# Mutating a nanobody against a DUF4298 domain-containing protein from Chloroflexota

Target sequence: MLKVQIKEEYADILDPLQESVDEALHRYALEKVQTRILELEQRAQDWEERYGCSYDLFAYRTATDEEYVKQLDASAATQQWEGDLISWEFDTEALREWRRHLQKLLIK

Starting nanobody, numbered sequentially along the chain: QVQLQESGGGLVQPGGSLRLSCAASGTILSKHANGWYRQAPGKERELVASITRKGRTHYAESVEGRFTISRDNVKNTLYLQMNSLKPEDTAMYYCRDYRSDSWGQGTQVTVSS

A model of the two together, with the target as the first chain:
């Protein structure tokens, strides 16, 4: 259980206080989680547009298809693909984790 | 057959340091990207740090500035220098070679006061 201080002026407005704070935090947390998910989904879409495939396929092809890697290395538009693959993996993991947060908030 | 062997884990106090090693055989680490992952109890495995073929490094936000990934191409060994360790860094740490999609057995890092 975390403790935070609340300005006393809110206690006069938020009655009953504990339940009111819990509802407000739930709503605010839900908003933040949803906003973060939308940002990550946009970034995932941007990666898919850049490479023309899903993350899973991109990771598979770059791991197994040397001709594909040579094509990526040869183009100025895609020669940064290793860094992009890594950034895309971080985004994919973050999206999965934030979706799990959303599920926890909705189930309670 | 690719084999990755992690070592260097242990019990350490908060603020301490550890250096993890991953010795590889059956693959040449410098020809592919490599990474360190960790898994805490009850959580999924997460990417901690990666290094590209050309040596560019990437870090999870939670460890940036505290951890340093490096690769010794002569020894064919990947390293993770872990400084300013916190209890939340407690996890099993794994190395990965992205080309072969191979993982090691893991080495346990425990940070406790």
């Amino acid at each position: 259980m975390l403790k935070v201080q609340i300005k006393e002026e809110y206690a006069d407005i938020l009655d009953p206080l504990q339940e009111s704070v819990d509802e407000a935090l739930h709503r605010y947390a839900l908003e933040k989680v949803q906003t973060r998910i939308l940002e990550l989904e946009q970034r995932a879409q941007d990666w898919e547009e850049r490479y023309g495939c899903s993350y899973d396929l991109f990771a598979y092809r770059t791991a197994t298809d040397e001709e594909y890697v040579k094509q990526l290395d040869a183009s100025a538009a895609t020669q940064q693909w290793e860094g992009d693959l890594i950034s895309w993996e971080f985004d994919t993991e973050a999206l999965r984790e934030w979706r799990r947060h959303l599920q926890k908030l909705l189930i309670k | 057959q690719v084999q990755l062997q992690e070592s260097g884990g242990g019990l350490v106090q908060p603020g301490g340091s550890l250096r993890l090693s991953c010795a590889a055989s059956g693959t040449i680490l410098s020809k592919h990207a490599n990474g360190w992952y960790r898994q805490a109890p009850g959580k999924e495995r997460e990417l901690v740090a990666s290094i590209t073929r050309k040596g560019r490094t990437h870090y999870a936000e939670s460890v940036e500035g505290r951890f340093t990934i490096s690769r010794d191409n002569v020894k064919n060994t990947l390293y993770l220098q872990m400084n300013s360790l916190k209890p939340e860094d407690t996890a099993m740490y794994y190395c990965r070679d992205y080309r072969s999609d191979s993982w090691g057995q893991g080495t346990q890092v425990t940070v406790s006061s």

All structures and binding effects described here were predicted by computer, not measured in a laboratory.

## R53S/R56E

The first variant, R53S/R56E, was predicted to bind far more tightly than the starting nanobody. In CDR2, R53 had formed salt bridges with the target's D73 and E82. Serine gave those up but kept a backbone hydrogen bond to E82 and added one through its hydroxyl. Position 56 had no stable contact before or after. A compact polar residue may have suited E82 better, although the mutations were not separated. This variant became the incumbent, the design to build on and beat.

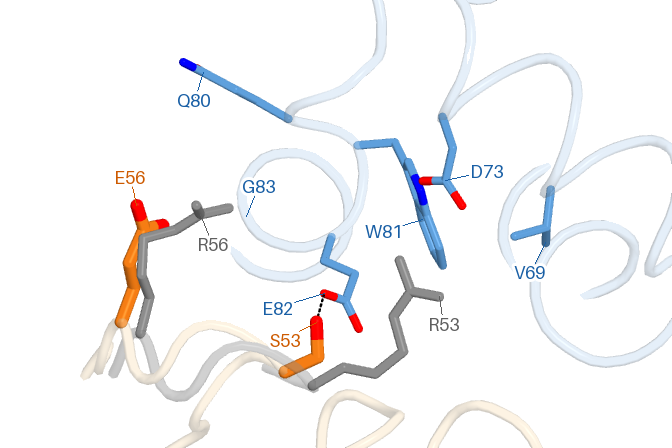
R53S/R56E near the target's D73, W81 and E82, with old side chains in gray, new ones in orange and target residues in blue. These views use one predicted model apiece and draw its polar contacts as dashes; a bond that most other predictions lack is treated as absent in the text.

## T52K/H58M

T52K/H58M was a poorer predicted binder than the incumbent. Both CDR2 positions changed partners on the target: 52 went from E82 to G83 and I86, and 58 from I86 to S87 and F90. New contacts appeared elsewhere, but the binder's S53 lost its hydrogen bonds to E82 and its L47 lost one to E93, which may have outweighed the gains.

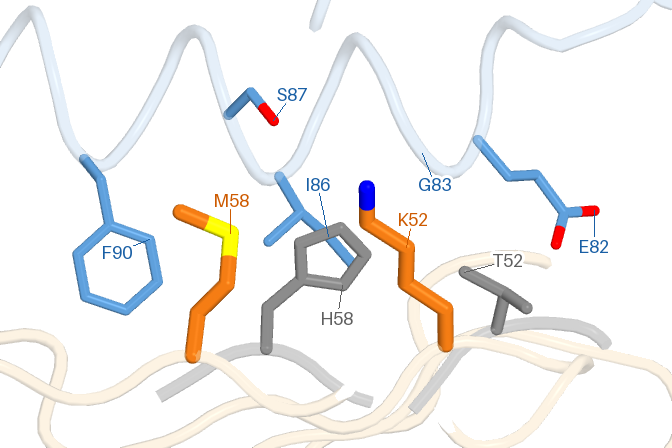
T52K/H58M with the target's E82, G83, I86, S87 and F90.

## H58F/Y98I

H58F/Y98I was predicted to strengthen binding. Histidine had rested against the target's I86, and phenylalanine covered G83 as well, a glycine that leaves room for a flat ring. In CDR3, isoleucine traded tyrosine's hydrogen bond to E89 for contact with the target's L85. The binder's R96 also lost its salt bridge to E89, so better nonpolar packing probably paid for the polar losses. Both mutations were carried forward.

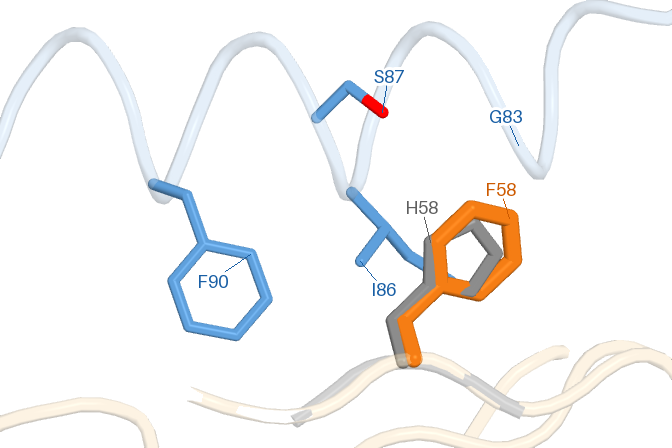
H58F beside the target's G83, I86, S87 and F90.

## A33L/F58L

With A33L/F58L, predicted binding was much weaker. A33, in CDR1, had hydrogen-bonded through its backbone to the target's E82, while F58 had covered G83 and I86. The variant could not be placed reliably on the target. Leucine may have crowded the close approach at 33, but this pair alone could not establish that.

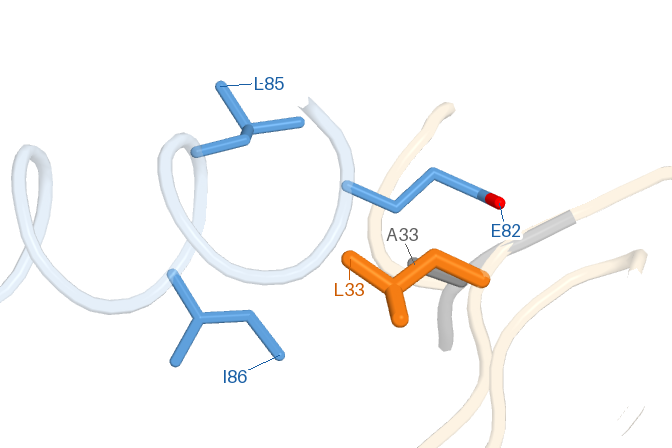
A33L with the target's E82, L85 and I86.

## S50G/T52S

Next came S50G/T52S, which was predicted to bind more weakly. In CDR2, S50 had leaned on the target's I86 and T52 on E82. Their smaller replacements only grazed those residues, suggesting that the trimming had loosened a close fit.

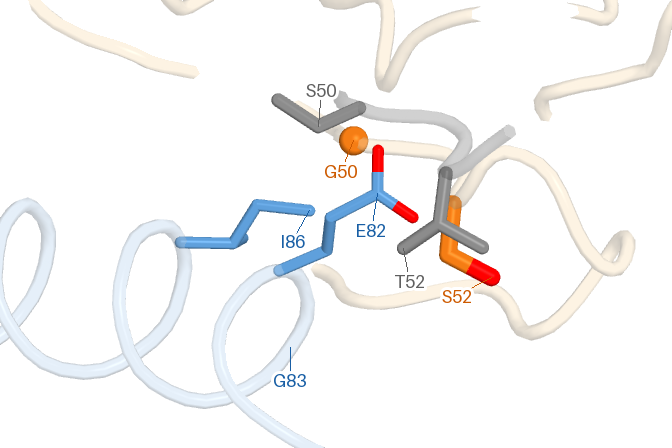
S50G/T52S near the target's E82, G83 and I86.

## S53N

On its own, S53N made a far poorer predicted binder. Serine's hydrogen bonds to the target's E82 vanished, and asparagine found no lasting partner. The nanobody shifted, gaining some contacts while its T52 left E82 and its F58 left G83. Polarity alone was apparently not enough here, and serine's length and geometry seemed to matter.

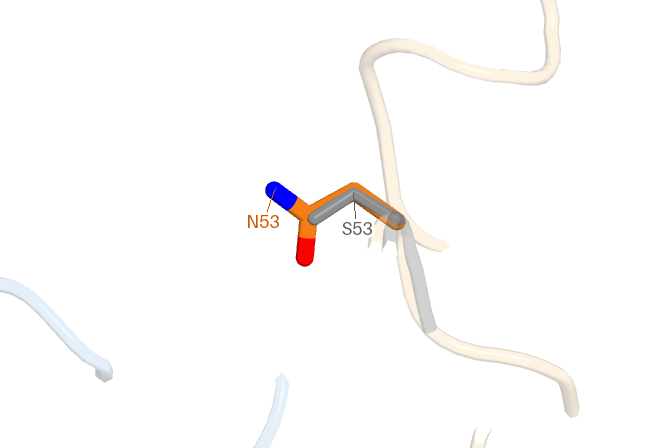
S53N, with the old binder laid onto the new pose and no target residue close enough to draw.

## S50D/K54E

S50D/K54E was predicted to weaken binding sharply. S50 had sat against the target's I86, and its CDR2 neighbour K54 had only brushed Q79 and E82. No dependable binding mode emerged. Burying aspartate against isoleucine could have been costly, as could adding negative charge near an acidic surface.

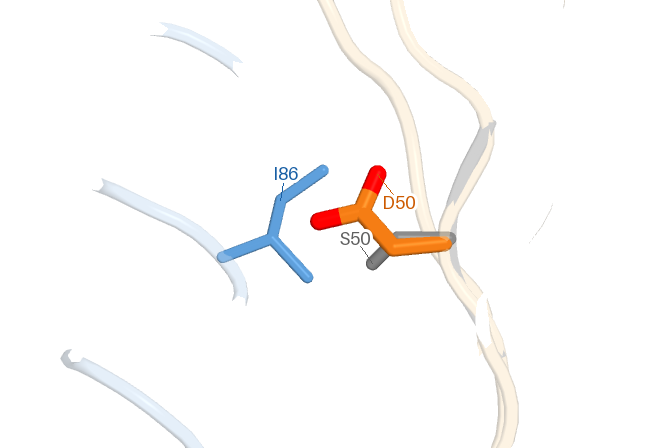
S50D beside the target's I86, with the variant laid onto the earlier design's pose.

## T52V/S53A

The T52V/S53A variant was a poorer predicted binder. Each mutation removed a hydroxyl. Valine still lay against the target's E82, whereas alanine kept the backbone hydrogen bond to E82 but could not make serine's side-chain bond. That loss was the likeliest cost, even though the binder's R96 regained its salt bridge to E89.

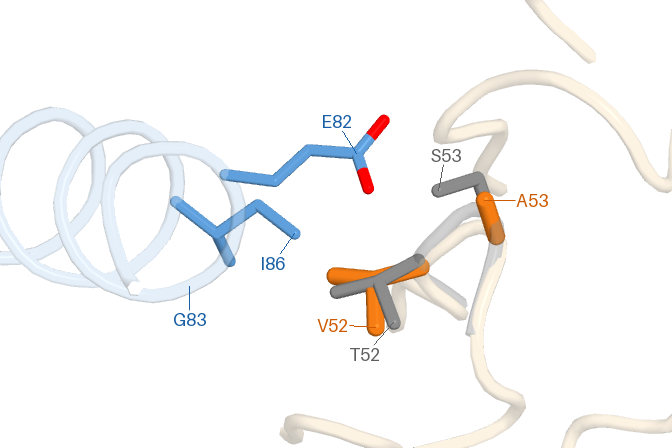
T52V/S53A with the target's E82, G83 and I86.

## I98R

I98R gave a better predicted binder. Isoleucine had offered only contact with the target's L85. Arginine preserved it and added a salt bridge to E89, plausibly because a hydrocarbon stem with a charged tip suits a leucine beside a glutamate. In CDR1, H32 also settled against the target's T62 and A63, hydrogen-bonding to the T62 backbone. This variant became the incumbent.

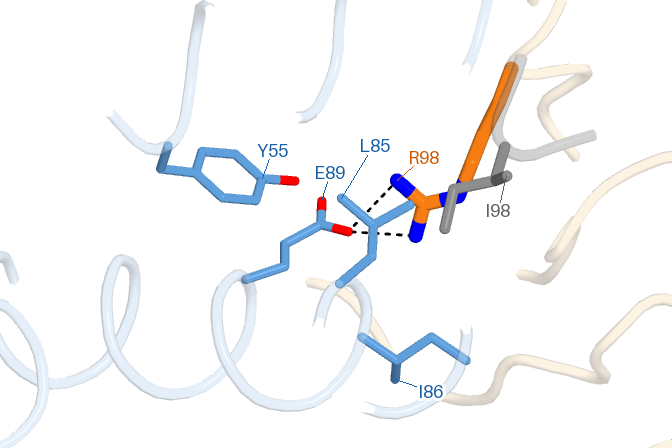
I98R among the target's Y55, L85, I86 and E89.

## A33G/F58V

A33G/F58V was predicted to bind much more weakly. Alanine had nestled against the target's E82 and I86 and made a backbone hydrogen bond to E82, which glycine hardly reached. Valine at 58 kept I86 but exchanged G83 for F90. The binder's H32 also left T62 and A63, so a loosened CDR1 may have explained much of the drop.

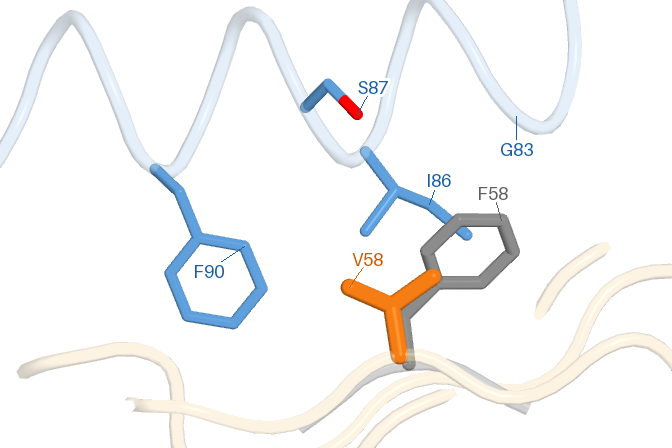
F58V with the target's G83, I86, S87 and F90.

## T52V

T52V alone left predicted binding essentially unchanged, and threonine stayed. The similarly shaped valine met the target's E82 just as threonine had, so the hydroxyl seemed dispensable. This pointed to S53A as the cost in T52V/S53A, although that pair had been tested before I98R.

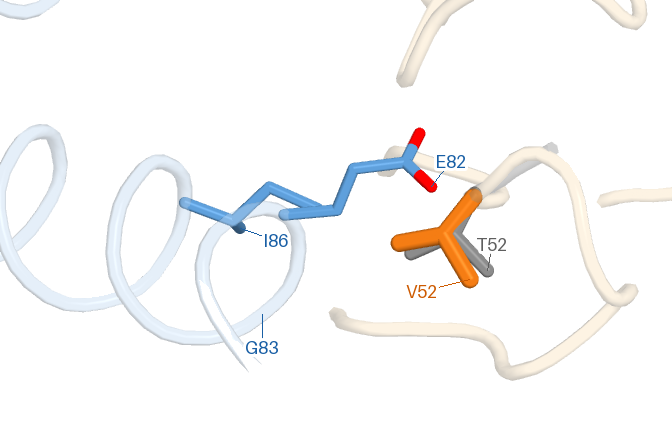
T52V near the target's E82, G83 and I86.

## S50W/S53Y

For S50W/S53Y, the prediction was far weaker binding. The serines had sat close to the target, S50 against I86 and S53 hydrogen-bonded to E82. With aromatic rings in their place, the complex could not be modelled with confidence. Crowding at either position was a reasonable guess.

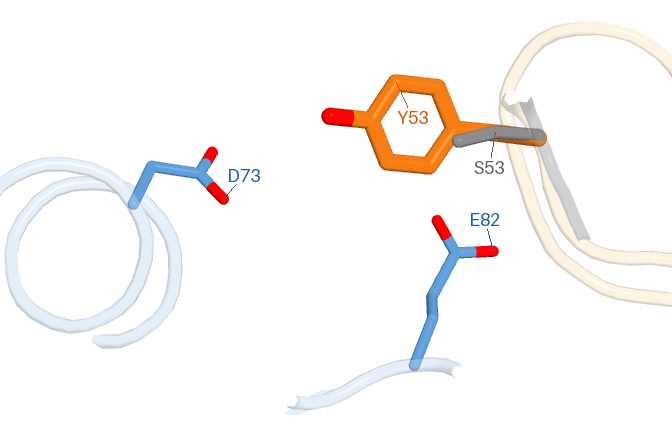
S53Y near the target's D73 and E82, with the variant laid onto the earlier design's pose.

## H32N/R98W

H32N/R98W was predicted to weaken binding. Histidine had engaged the target's T62, A63 and W81, while asparagine merely skimmed E82. Tryptophan at 98 lay against L85 and E89 but could not form arginine's salt bridge, and the binder's A33 lost touch with I86. Either mutation could have been responsible.

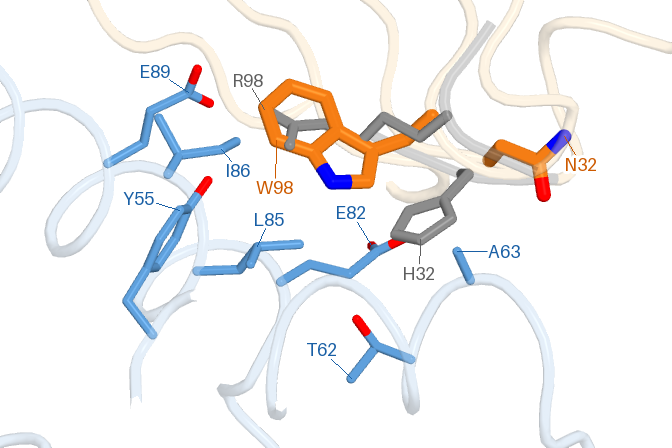
H32N/R98W with the target's T62, A63, E82, L85 and E89.

## T52E/R98G

The T52E/R98G variant was a much poorer predicted binder. It adopted a different pose, in which position 52 left the target's E82 and placed its new negative charge near E89. Glycine at 98 gave up both L85 and the salt bridge to E89. Losing that anchor while adding an acid probably undermined the original arrangement.

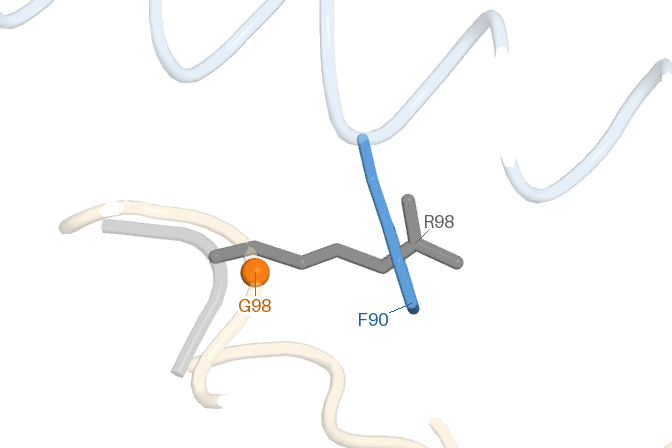
R98G near the target's F90, with the old binder laid onto the new pose.

## S53F/R96A

S53F/R96A was predicted to bind far more weakly. Phenylalanine removed the hydroxyl that had bonded to the target's E82, and alanine removed the CDR3 arginine that had paired with E89. The modelled placement was too uncertain to read, though the loss of partners for both glutamates was a plausible cause.

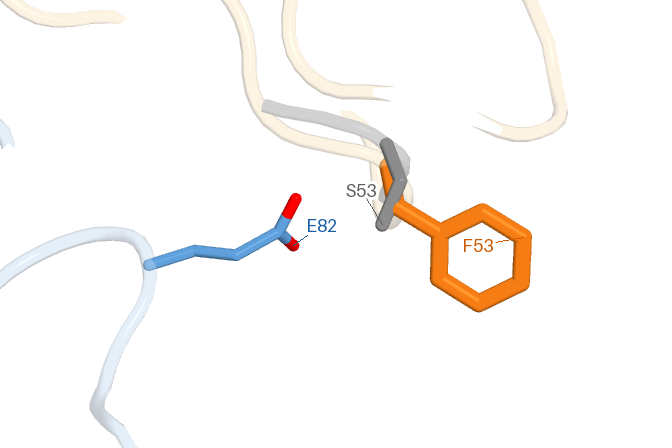
S53F beside the target's E82.

## F58L

F58L by itself was predicted to bind about as tightly as the incumbent, which was retained. Leucine lost the target's G83 but held on to I86, so an aromatic ring appeared unnecessary. This made A33L the likelier source of the drop in A33L/F58L, though that pair also predated I98R.

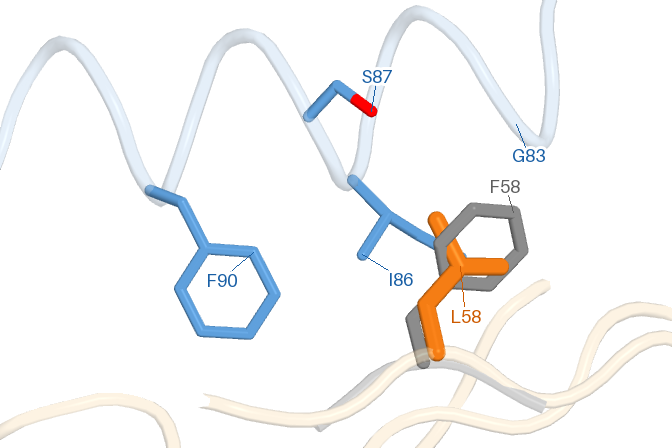
F58L with the target's G83, I86, S87 and F90.

## Y59T/R98G

Predicted binding weakened greatly with Y59T/R98G. In CDR2, Y59 had made only glancing contact with the target's F90, whereas R98 had engaged both L85 and E89. No trustworthy pose was found. As in T52E/R98G, losing the arginine was a natural suspect, but tyrosine might also have supported the nanobody's own fold.

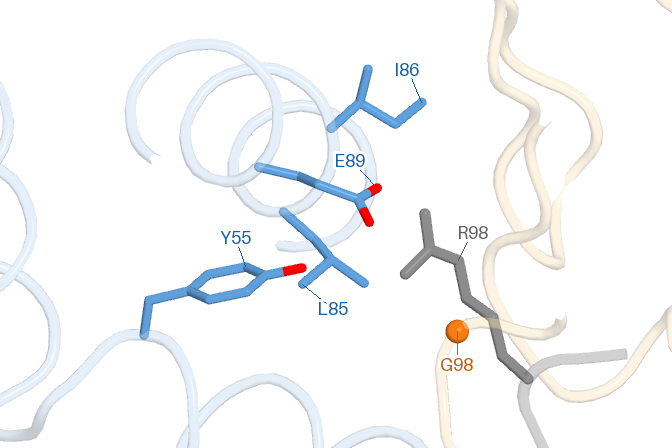
R98G with the target's Y55, L85, I86 and E89.

## F58Y/R96K

F58Y/R96K turned out to be a far poorer predicted binder. Tyrosine kept the target's G83 but lost I86, and lysine paired with E93 instead of E89. The pose shifted, creating framework contacts while pulling the binder's H32 away from T62 and A63. These conservative-looking swaps apparently disturbed the alignment of the whole interface.

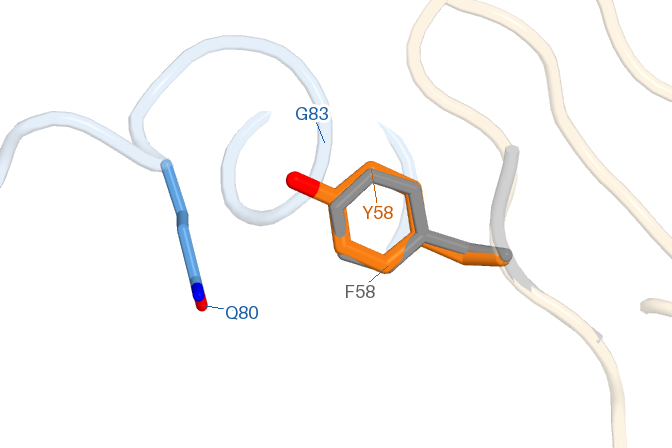
F58Y near the target's Q80 and G83, with the old binder laid onto the new pose.

## A33R/R99L

A33R/R99L was predicted to weaken binding substantially. Arginine at 33 kept alanine's contacts with the target's E82 and I86, reached L85 and formed a salt bridge with E89. In CDR3, R99 had lightly touched the target's A63 and E66, and leucine made no consistent contact. The binder's H32 again lost T62 and A63. That may have been the cost, but the contacts did not readily explain so large a drop.

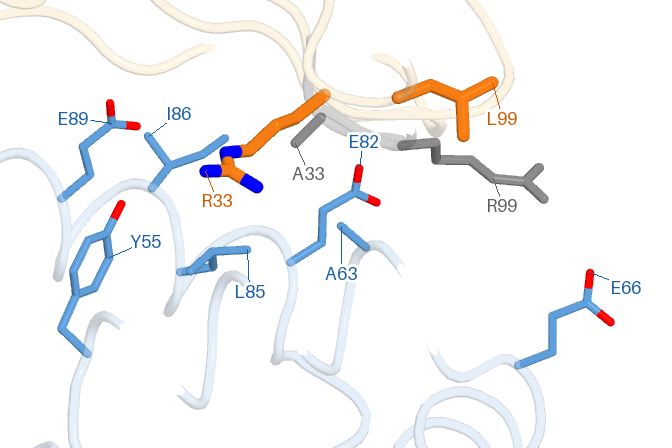
A33R/R99L with the target's A63, E66, E82, L85, I86 and E89.

## The final design

The best design overall was the I98R variant, which carried R53S/R56E/H58F/Y98R relative to the start. It was predicted to bind far more tightly than the starting nanobody, with a confidently modelled interface.

Final sequence: QVQLQESGGGLVQPGGSLRLSCAASGTILSKHANGWYRQAPGKERELVASITSKGETFYAESVEGRFTISRDNVKNTLYLQMNSLKPEDTAMYYCRDRRSDSWGQGTQVTVSS

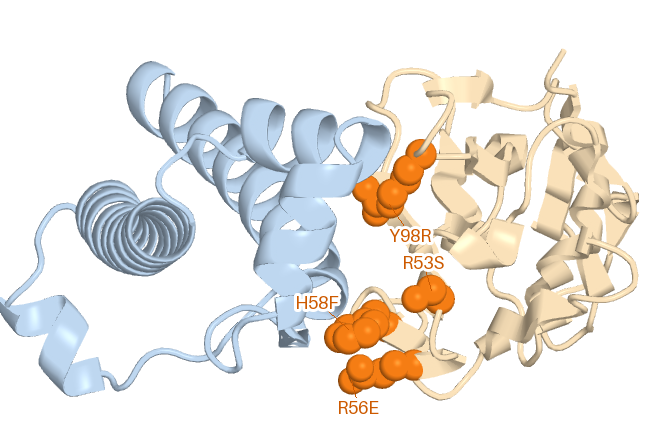
The whole final complex, with the target in pale blue, the binder in pale orange and the side chains that differ from the start as orange spheres.

## What this target wants from a binder

The predictions favored a binder that covered the target's helical patch of L85, I86 and F90 while supplying partners for the glutamates around it. At E82, they favored serine at binder position 53, threonine or valine at 52, and alanine at 33 with its backbone hydrogen bond. Against I86, serine fitted at 50, and phenylalanine or leucine at 58. Arginine at 98 served both L85 and E89, alongside the binder's R96, while H32 extended the interface to the target's T62, A63 and W81. The framework contributed too, although these positions were never varied: Y37 met E89, L47 and A60 lay against F90, and E44 paired with the target's R96.

The predictions disfavored asparagine at 53. They also disfavored variants with aromatic bulk at 50 or 53, acids at 50 or 52, a replacement for A33 or the binder's R96, or glycine at 98, though these were all tested in pairs. Overall, they favored keeping the contacts around E82, E89 and T62 together, since new contacts did not make up for losing them.